# Shaping a minibinder against a Rhizobium BON domain protein

Our target is a BON domain-containing protein from an unclassified Rhizobium: MLFSLFTSAPVAADPTATNAAVKCLLAYTHGLEDCQIDVETVDGVIMLTGTASSEDAARIATSIASDFASKPVISGLQLAVASKLT

Our starting minibinder has 69 residues: SQAALIRQLERNIRRVERVIREAGDKPLAPLRELLDYIRSAKAGGGPSAAVVSLLTRAVRMIEGLKRNN

The two are predicted to dock like this:
């Protein structure tokens, strides 16, 4: 994946636009305030990484991203208890 | 038309700037990243209708989430 932020190629930045939008949506969604979620695109597939506060939060985040992007999203989220306390 | 797409991006910039001003104590980093992207898309001078539509929908949803609480 060679695309990074280019000022002269907005069409080639469609995955970047989707990722930025999803980050904002998740940051403002109720119930996700205690999550630390990043959004990546790997080989054309959207992937969520980081930590979720619960299994329900991870499911909600994935559903929101998938619904917005109109395509499947892979969840790589780990539960905060597993990443912090275990 | 490209001119109409550019004008829509300009409207989206103003809308995100307003959300930032009214954000209170909510996190601003994601909004600033989105604003930077929209500004870059406008400066590139050739946004696709699909990209503009996606950004417009995202801004509208963010405005709704902010107002809901």
């Amino acid at each position: 994946m060679l695309f990074s932020l280019f000022t002269s190629a907005p069409v080639a930045a469609d995955p970047t636009a989707t990722n930025a939008a999803v980050k904002c949506l998740l940051a403002y969604t109720h119930g996700l305030e205690d999550c630390q979620i990043d959004v990546e695109t790997v080989d054309g597939v959207i992937m969520l990484t980081g930590t979720a506060s619960s299994e329900d939060a991870a499911r909600i985040a994935t559903s929101i991203a998938s619904d917005f992007a109109s395509k499947p999203v892979i969840s790589g989220l780990q539960l905060a208890v597993a990443s912090k306390l275990t | 038309s490209q001119a109409a797409l550019i004008r829509q991006l300009e409207r989206n910039i103003r809308r995100v700037e307003r959300v930032i001003r009214e954000a209170g104590d909510k996190p601003l980093a994601p909004l600033r990243e989105l604003l930077d992207y929209i500004r870059s898309a406008k400066a590139g001078g050739g946004p696709s209708a699909a990209v503009v539509s996606l950004l417009t929908r995202a801004v509208r949803m963010i405005e709704g989430l902010k107002r809901n609480n």

The site is mostly helical, running from target A17 through C24 and L25 to Y28, with target K23 and F68 on its flanks. The binder covers it chiefly with helices 2 and 3.

Every structure and binding change here is a computational prediction, not an observation. We compare each mutant with the parent sequence, meaning the best design so far. Residues belong to the binder unless labelled as the target's.

## 1. L31M, L34D, A41L

With L31M, L34D and A41L, the modelled complex seems about as tightly bound. Helix 2 carries all three, and the pose shifts. M31 keeps target C24 but trades target Y28 for K23 and A27. D34 leaves target C24 and takes over E33's salt bridge to target K23, while L41 only grazes target D14.

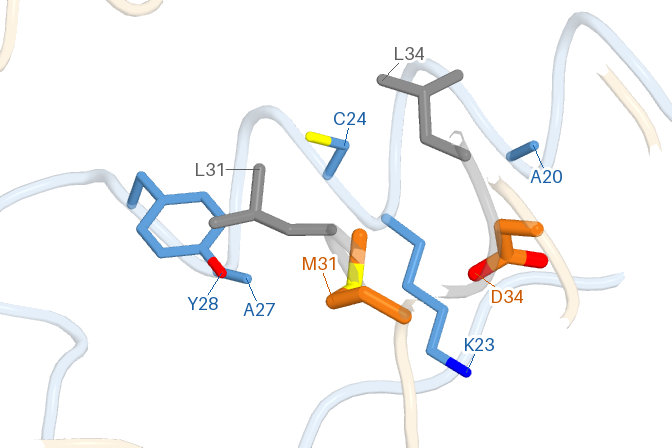
L31M and L34D near target K23, C24 and Y28, old binder overlaid on the new pose, with old side chains gray, new ones orange and target residues blue. Each close-up shows one of several predicted models, with close polar atoms joined by dashes; some don't hold up in repeat predictions, and the text doesn't count them.

## 2. S48W

S48W is predicted to make little difference to binding. This loop serine has no stable contact, and even tryptophan only brushes target S8.

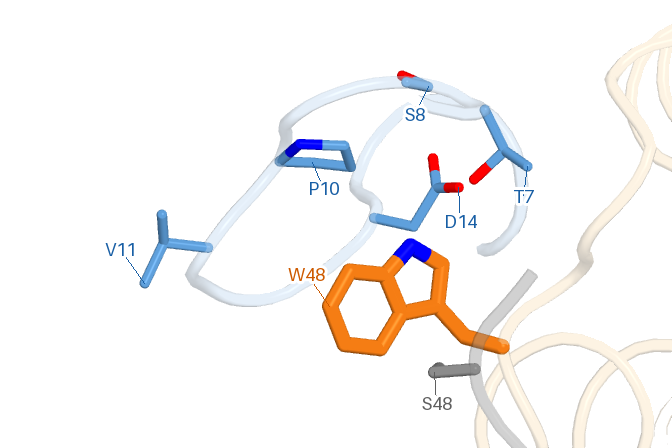
S48W near target S8, P10 and V11.

## 3. L31V, L34G, R57L

Now L31V, L34G and R57L on the binder: predicted binding falls sharply, and no reliable pose emerges. Both original leucines cover target C24, while R57 hydrogen-bonds to the backbone of target F68. Losing that packing and bonding may be responsible, but we cannot separate the replacements.

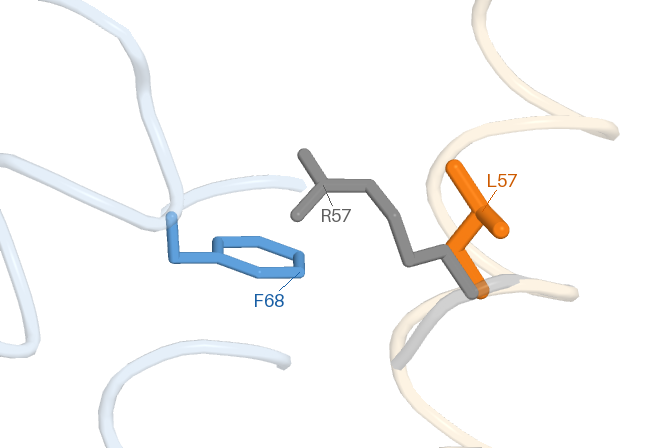
R57L beside target F68, overlaid on the earlier pose.

## 4. L34D

The L34D mutant shows poorer predicted binding. Its pose is uncertain, but a charge plausibly suits target C24 less well than leucine does. Mutant 1 tolerates the same aspartate, so its companion replacements apparently compensate.

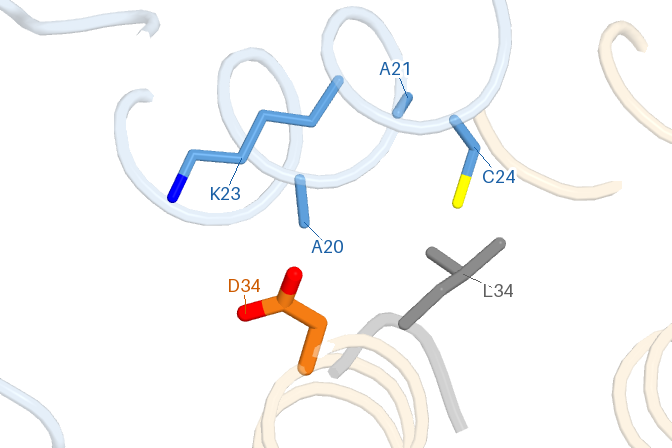
L34D near target A20, K23 and C24, overlaid on the earlier pose.

## 5. L65F

If we apply L65F, binding is expected to stay flat. Late in helix 3, leucine touches target Y28, and phenylalanine adds target L25 and T29. The wider contact brings no evident benefit.

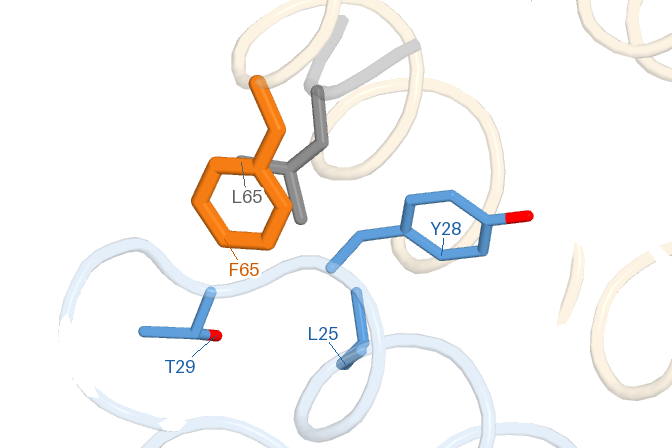
L65F with target L25, Y28 and T29.

## 6. R57W

R57W is worth a look, because it hardly moves predicted binding. Tryptophan still lies against target F68 but loses the backbone hydrogen bond. The pose shifts and the ring reaches target A9, perhaps offsetting that loss.

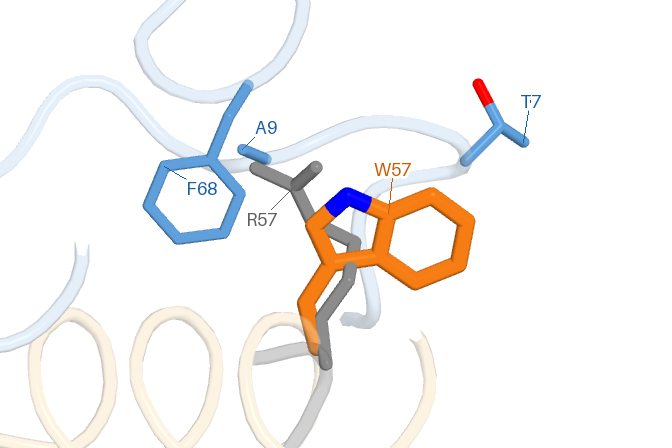
R57W with target A9 and F68, old binder overlaid on the new pose.

## 7. E33W, A58V, M61Y

With E33W, A58V and M61Y, the modelled complex seems about as tightly bound. W33 exchanges the salt bridge to target K23 for packing. V58 reaches beyond target F68 to A21, C24 and L25, and Y61 gives up target F68 while hydrogen-bonding to target T29. Gains and losses may cancel.

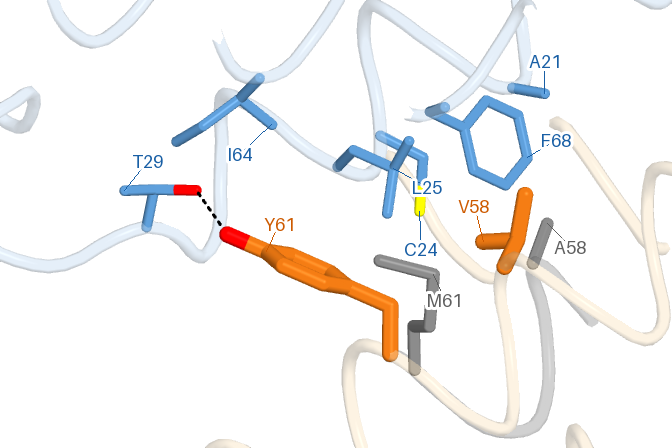
A58V and M61Y with target A21, L25, T29 and F68.

## 8. A58L

A58L probably impairs binding, according to the prediction. On helix 3, alanine sits against target F68, and leucine adds target A21 and L25. Those contacts don't explain the decline, though leucine may crowd the closely packed helices.

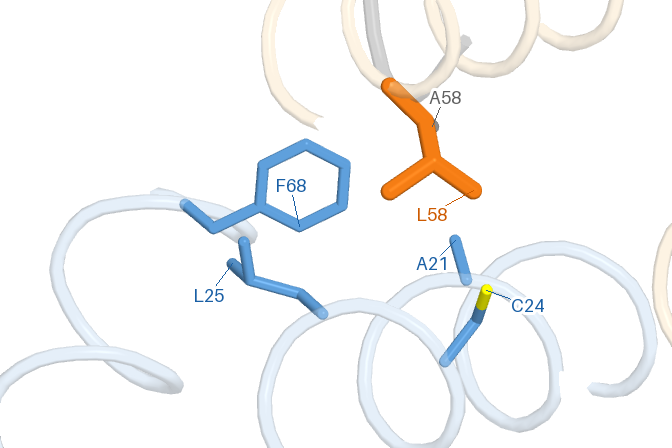
A58L with target A21, L25 and F68.

## 9. G44Y

G44Y on the binder: computed binding is level with the parent sequence. This helix 2 glycine has no lasting contact. Tyrosine finds target P10, perhaps too peripheral to matter.

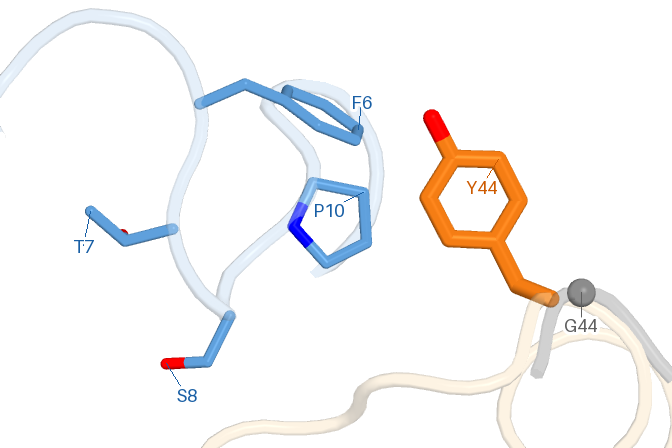
G44Y near target F6, S8 and P10.

## 10. K66V

The K66V mutant shows far better predicted binding. Near the end of helix 3, lysine makes no steady contact, whereas valine settles against target Y28, which P30 now touches too. A compact nonpolar group plausibly helps enclose that ring. We carry K66V forward.

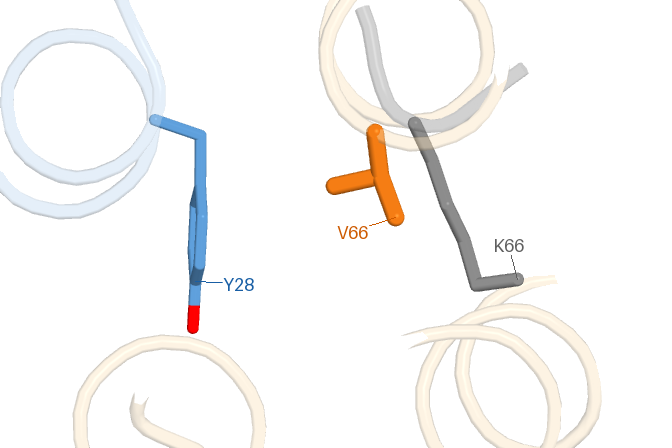
K66V beside target Y28.

## 11. A50I, L65Y, N68D

If we apply A50I, L65Y and N68D, binding is expected to drop steeply. Along helix 3, position 50 loses target A12, position 68 loses its faint touch on target H30, and position 65 keeps target Y28 and T29. These modest changes don't account for so large a drop.

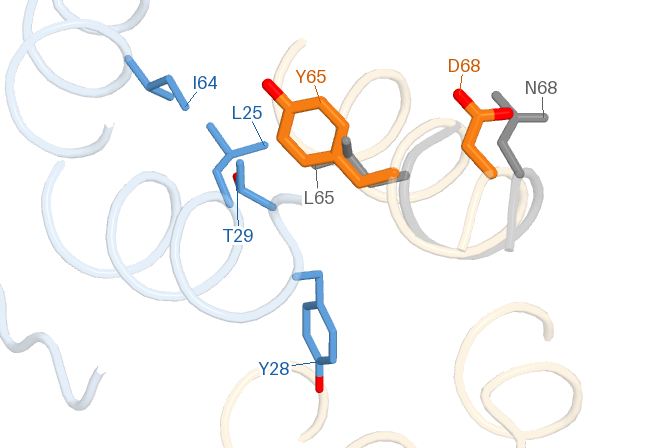
L65Y and N68D near target L25, Y28 and T29.

## 12. M61R

M61R deserves a look, because it improves predicted binding. Methionine touches target L25 and F68 from helix 3. Arginine retains target L25 and forms a salt bridge with target D67, so its long stem and charged tip seem to suit this edge. M61R joins the parent sequence.

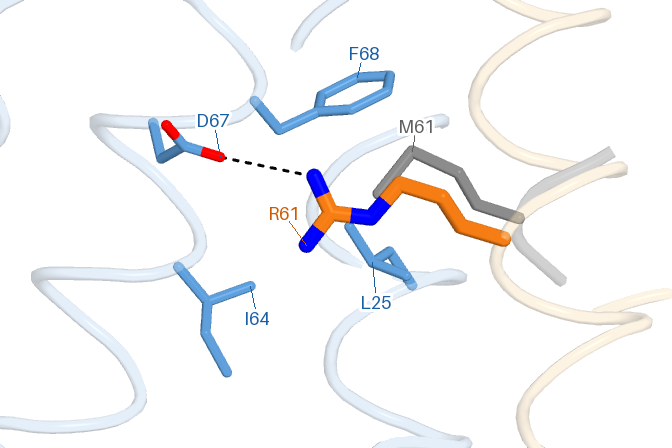
M61R with target L25, D67 and F68.

## 13. K26R

With K26R, the modelled complex seems more loosely bound. The loop lysine rests on target Y28, which arginine scarcely reaches. I20's packing and L31's backbone hydrogen bond to that tyrosine also disappear, suggesting a disturbed fit around it.

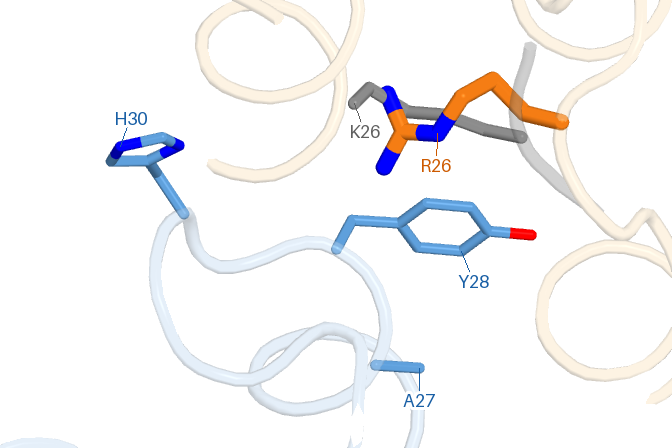
K26R near target A27, Y28 and H30.

## 14. I20L, E33T, I62K

I20L, E33T and I62K are predicted to impair binding severely, and leave no dependable pose. In the parent sequence, I20 meets target Y28, E33 skims target K23, and I62 covers target C24, L25 and Y28. Burying lysine on that nonpolar patch is a plausible cause, though untested alone.

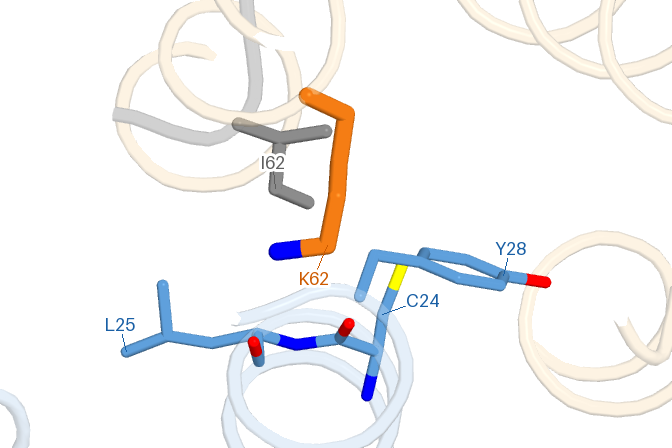
I62K with target C24, L25 and Y28.

## 15. V51K, R61Y, N69Q

V51K, R61Y and N69Q on the binder: predicted binding is far down. K51 nearly loses valine's contact with target A17, Y61 keeps target L25 without the salt bridge, and position 69 no longer brushes target H30. Any of these might contribute.

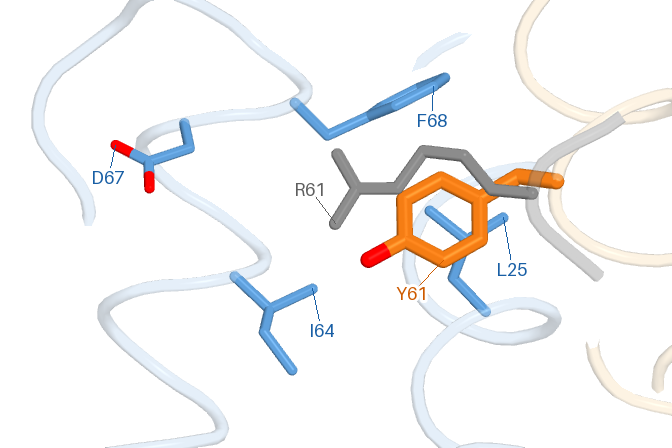
R61Y with target L25, D67 and F68.

## 16. K26R, V51T, I62L

The mutant with K26R, V51T and I62L shows better predicted binding. R26 keeps target Y28 and hydrogen-bonds to the backbone of target A27. T51 trades packing against target A17 for a hydrogen bond to the backbone of target D14, while L62 preserves isoleucine's partners. K26R alone fares worse, so context evidently matters. We carry all three forward.

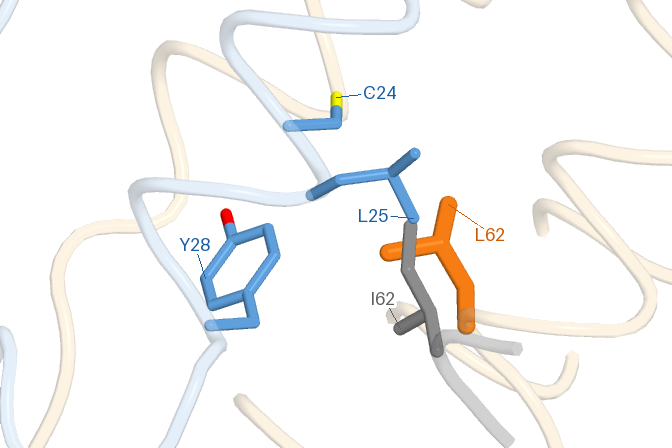
I62L with target C24, L25 and Y28.

## 17. L54F

If we apply L54F, binding is expected to hold steady. From helix 3, leucine already meets target A13, T18 and F68. The ring adds target A21, but leucine seems sufficient.

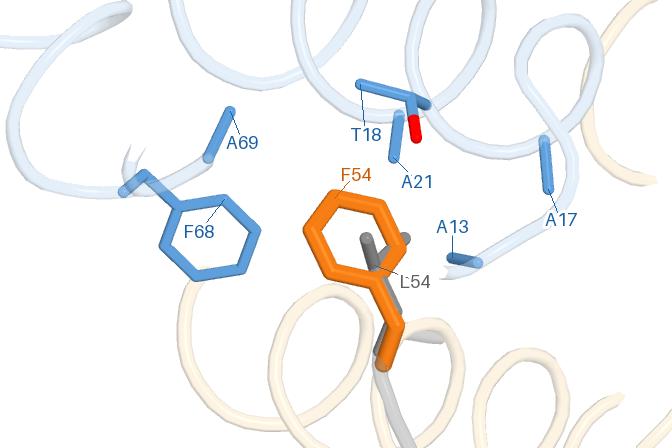
L54F with target A13, T18, A21 and F68.

## 18. E33G, R61V, N69T

E33G, R61V and N69T merit a look, because together they leave predicted binding about the same. G33 loses the salt bridge to target K23, V61 keeps target L25 but not F68, and T69 loses a glancing contact with target H30. These contacts appear dispensable in this setting.

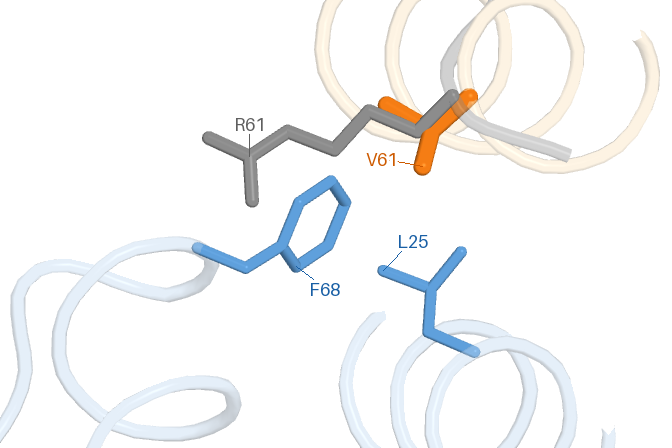
R61V with target L25 and F68.

## What this target wants

The best design carries K26R, V51T, M61R, I62L and K66V, and is predicted to bind far better than the start: SQAALIRQLERNIRRVERVIREAGDRPLAPLRELLDYIRSAKAGGGPSAATVSLLTRAVRRLEGLVRNN

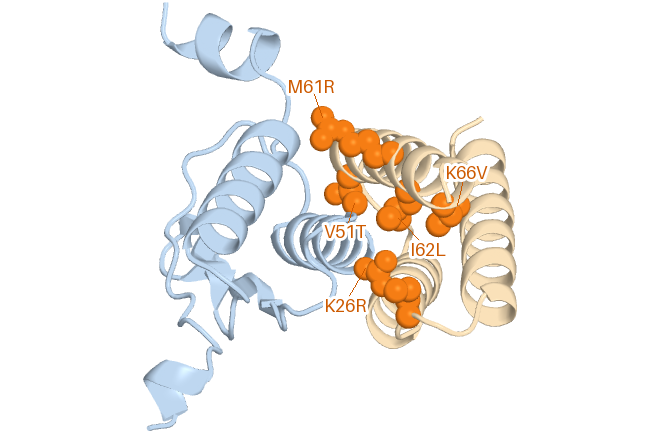
The whole final complex, target pale blue and binder pale orange, with side chains that differ from the start as orange spheres.

The predictions favor nonpolar cover for target C24, L25 and Y28, supplied by I20, P30, L31, L34, L62 and L65. Beside target F68, they favor a small residue at 58, flanked by L54 and R57, though either flank accepts an aromatic ring.

At the edges, they favor valine over lysine at 66 and arginine over methionine at 61. Our explanations there stay tentative, since neither V66's contact nor R61's salt bridge persists in the final model. R26 and T51, which hydrogen-bond to the target's backbone, are favored as a set with L62.

The predictions discourage leucine at 58, introducing L34D or K26R alone and, less certainly, lysine at 51 or 62. Extra aromatic bulk at 44, 48 or 65 brings no predicted gain, so touching more of this target is not enough by itself.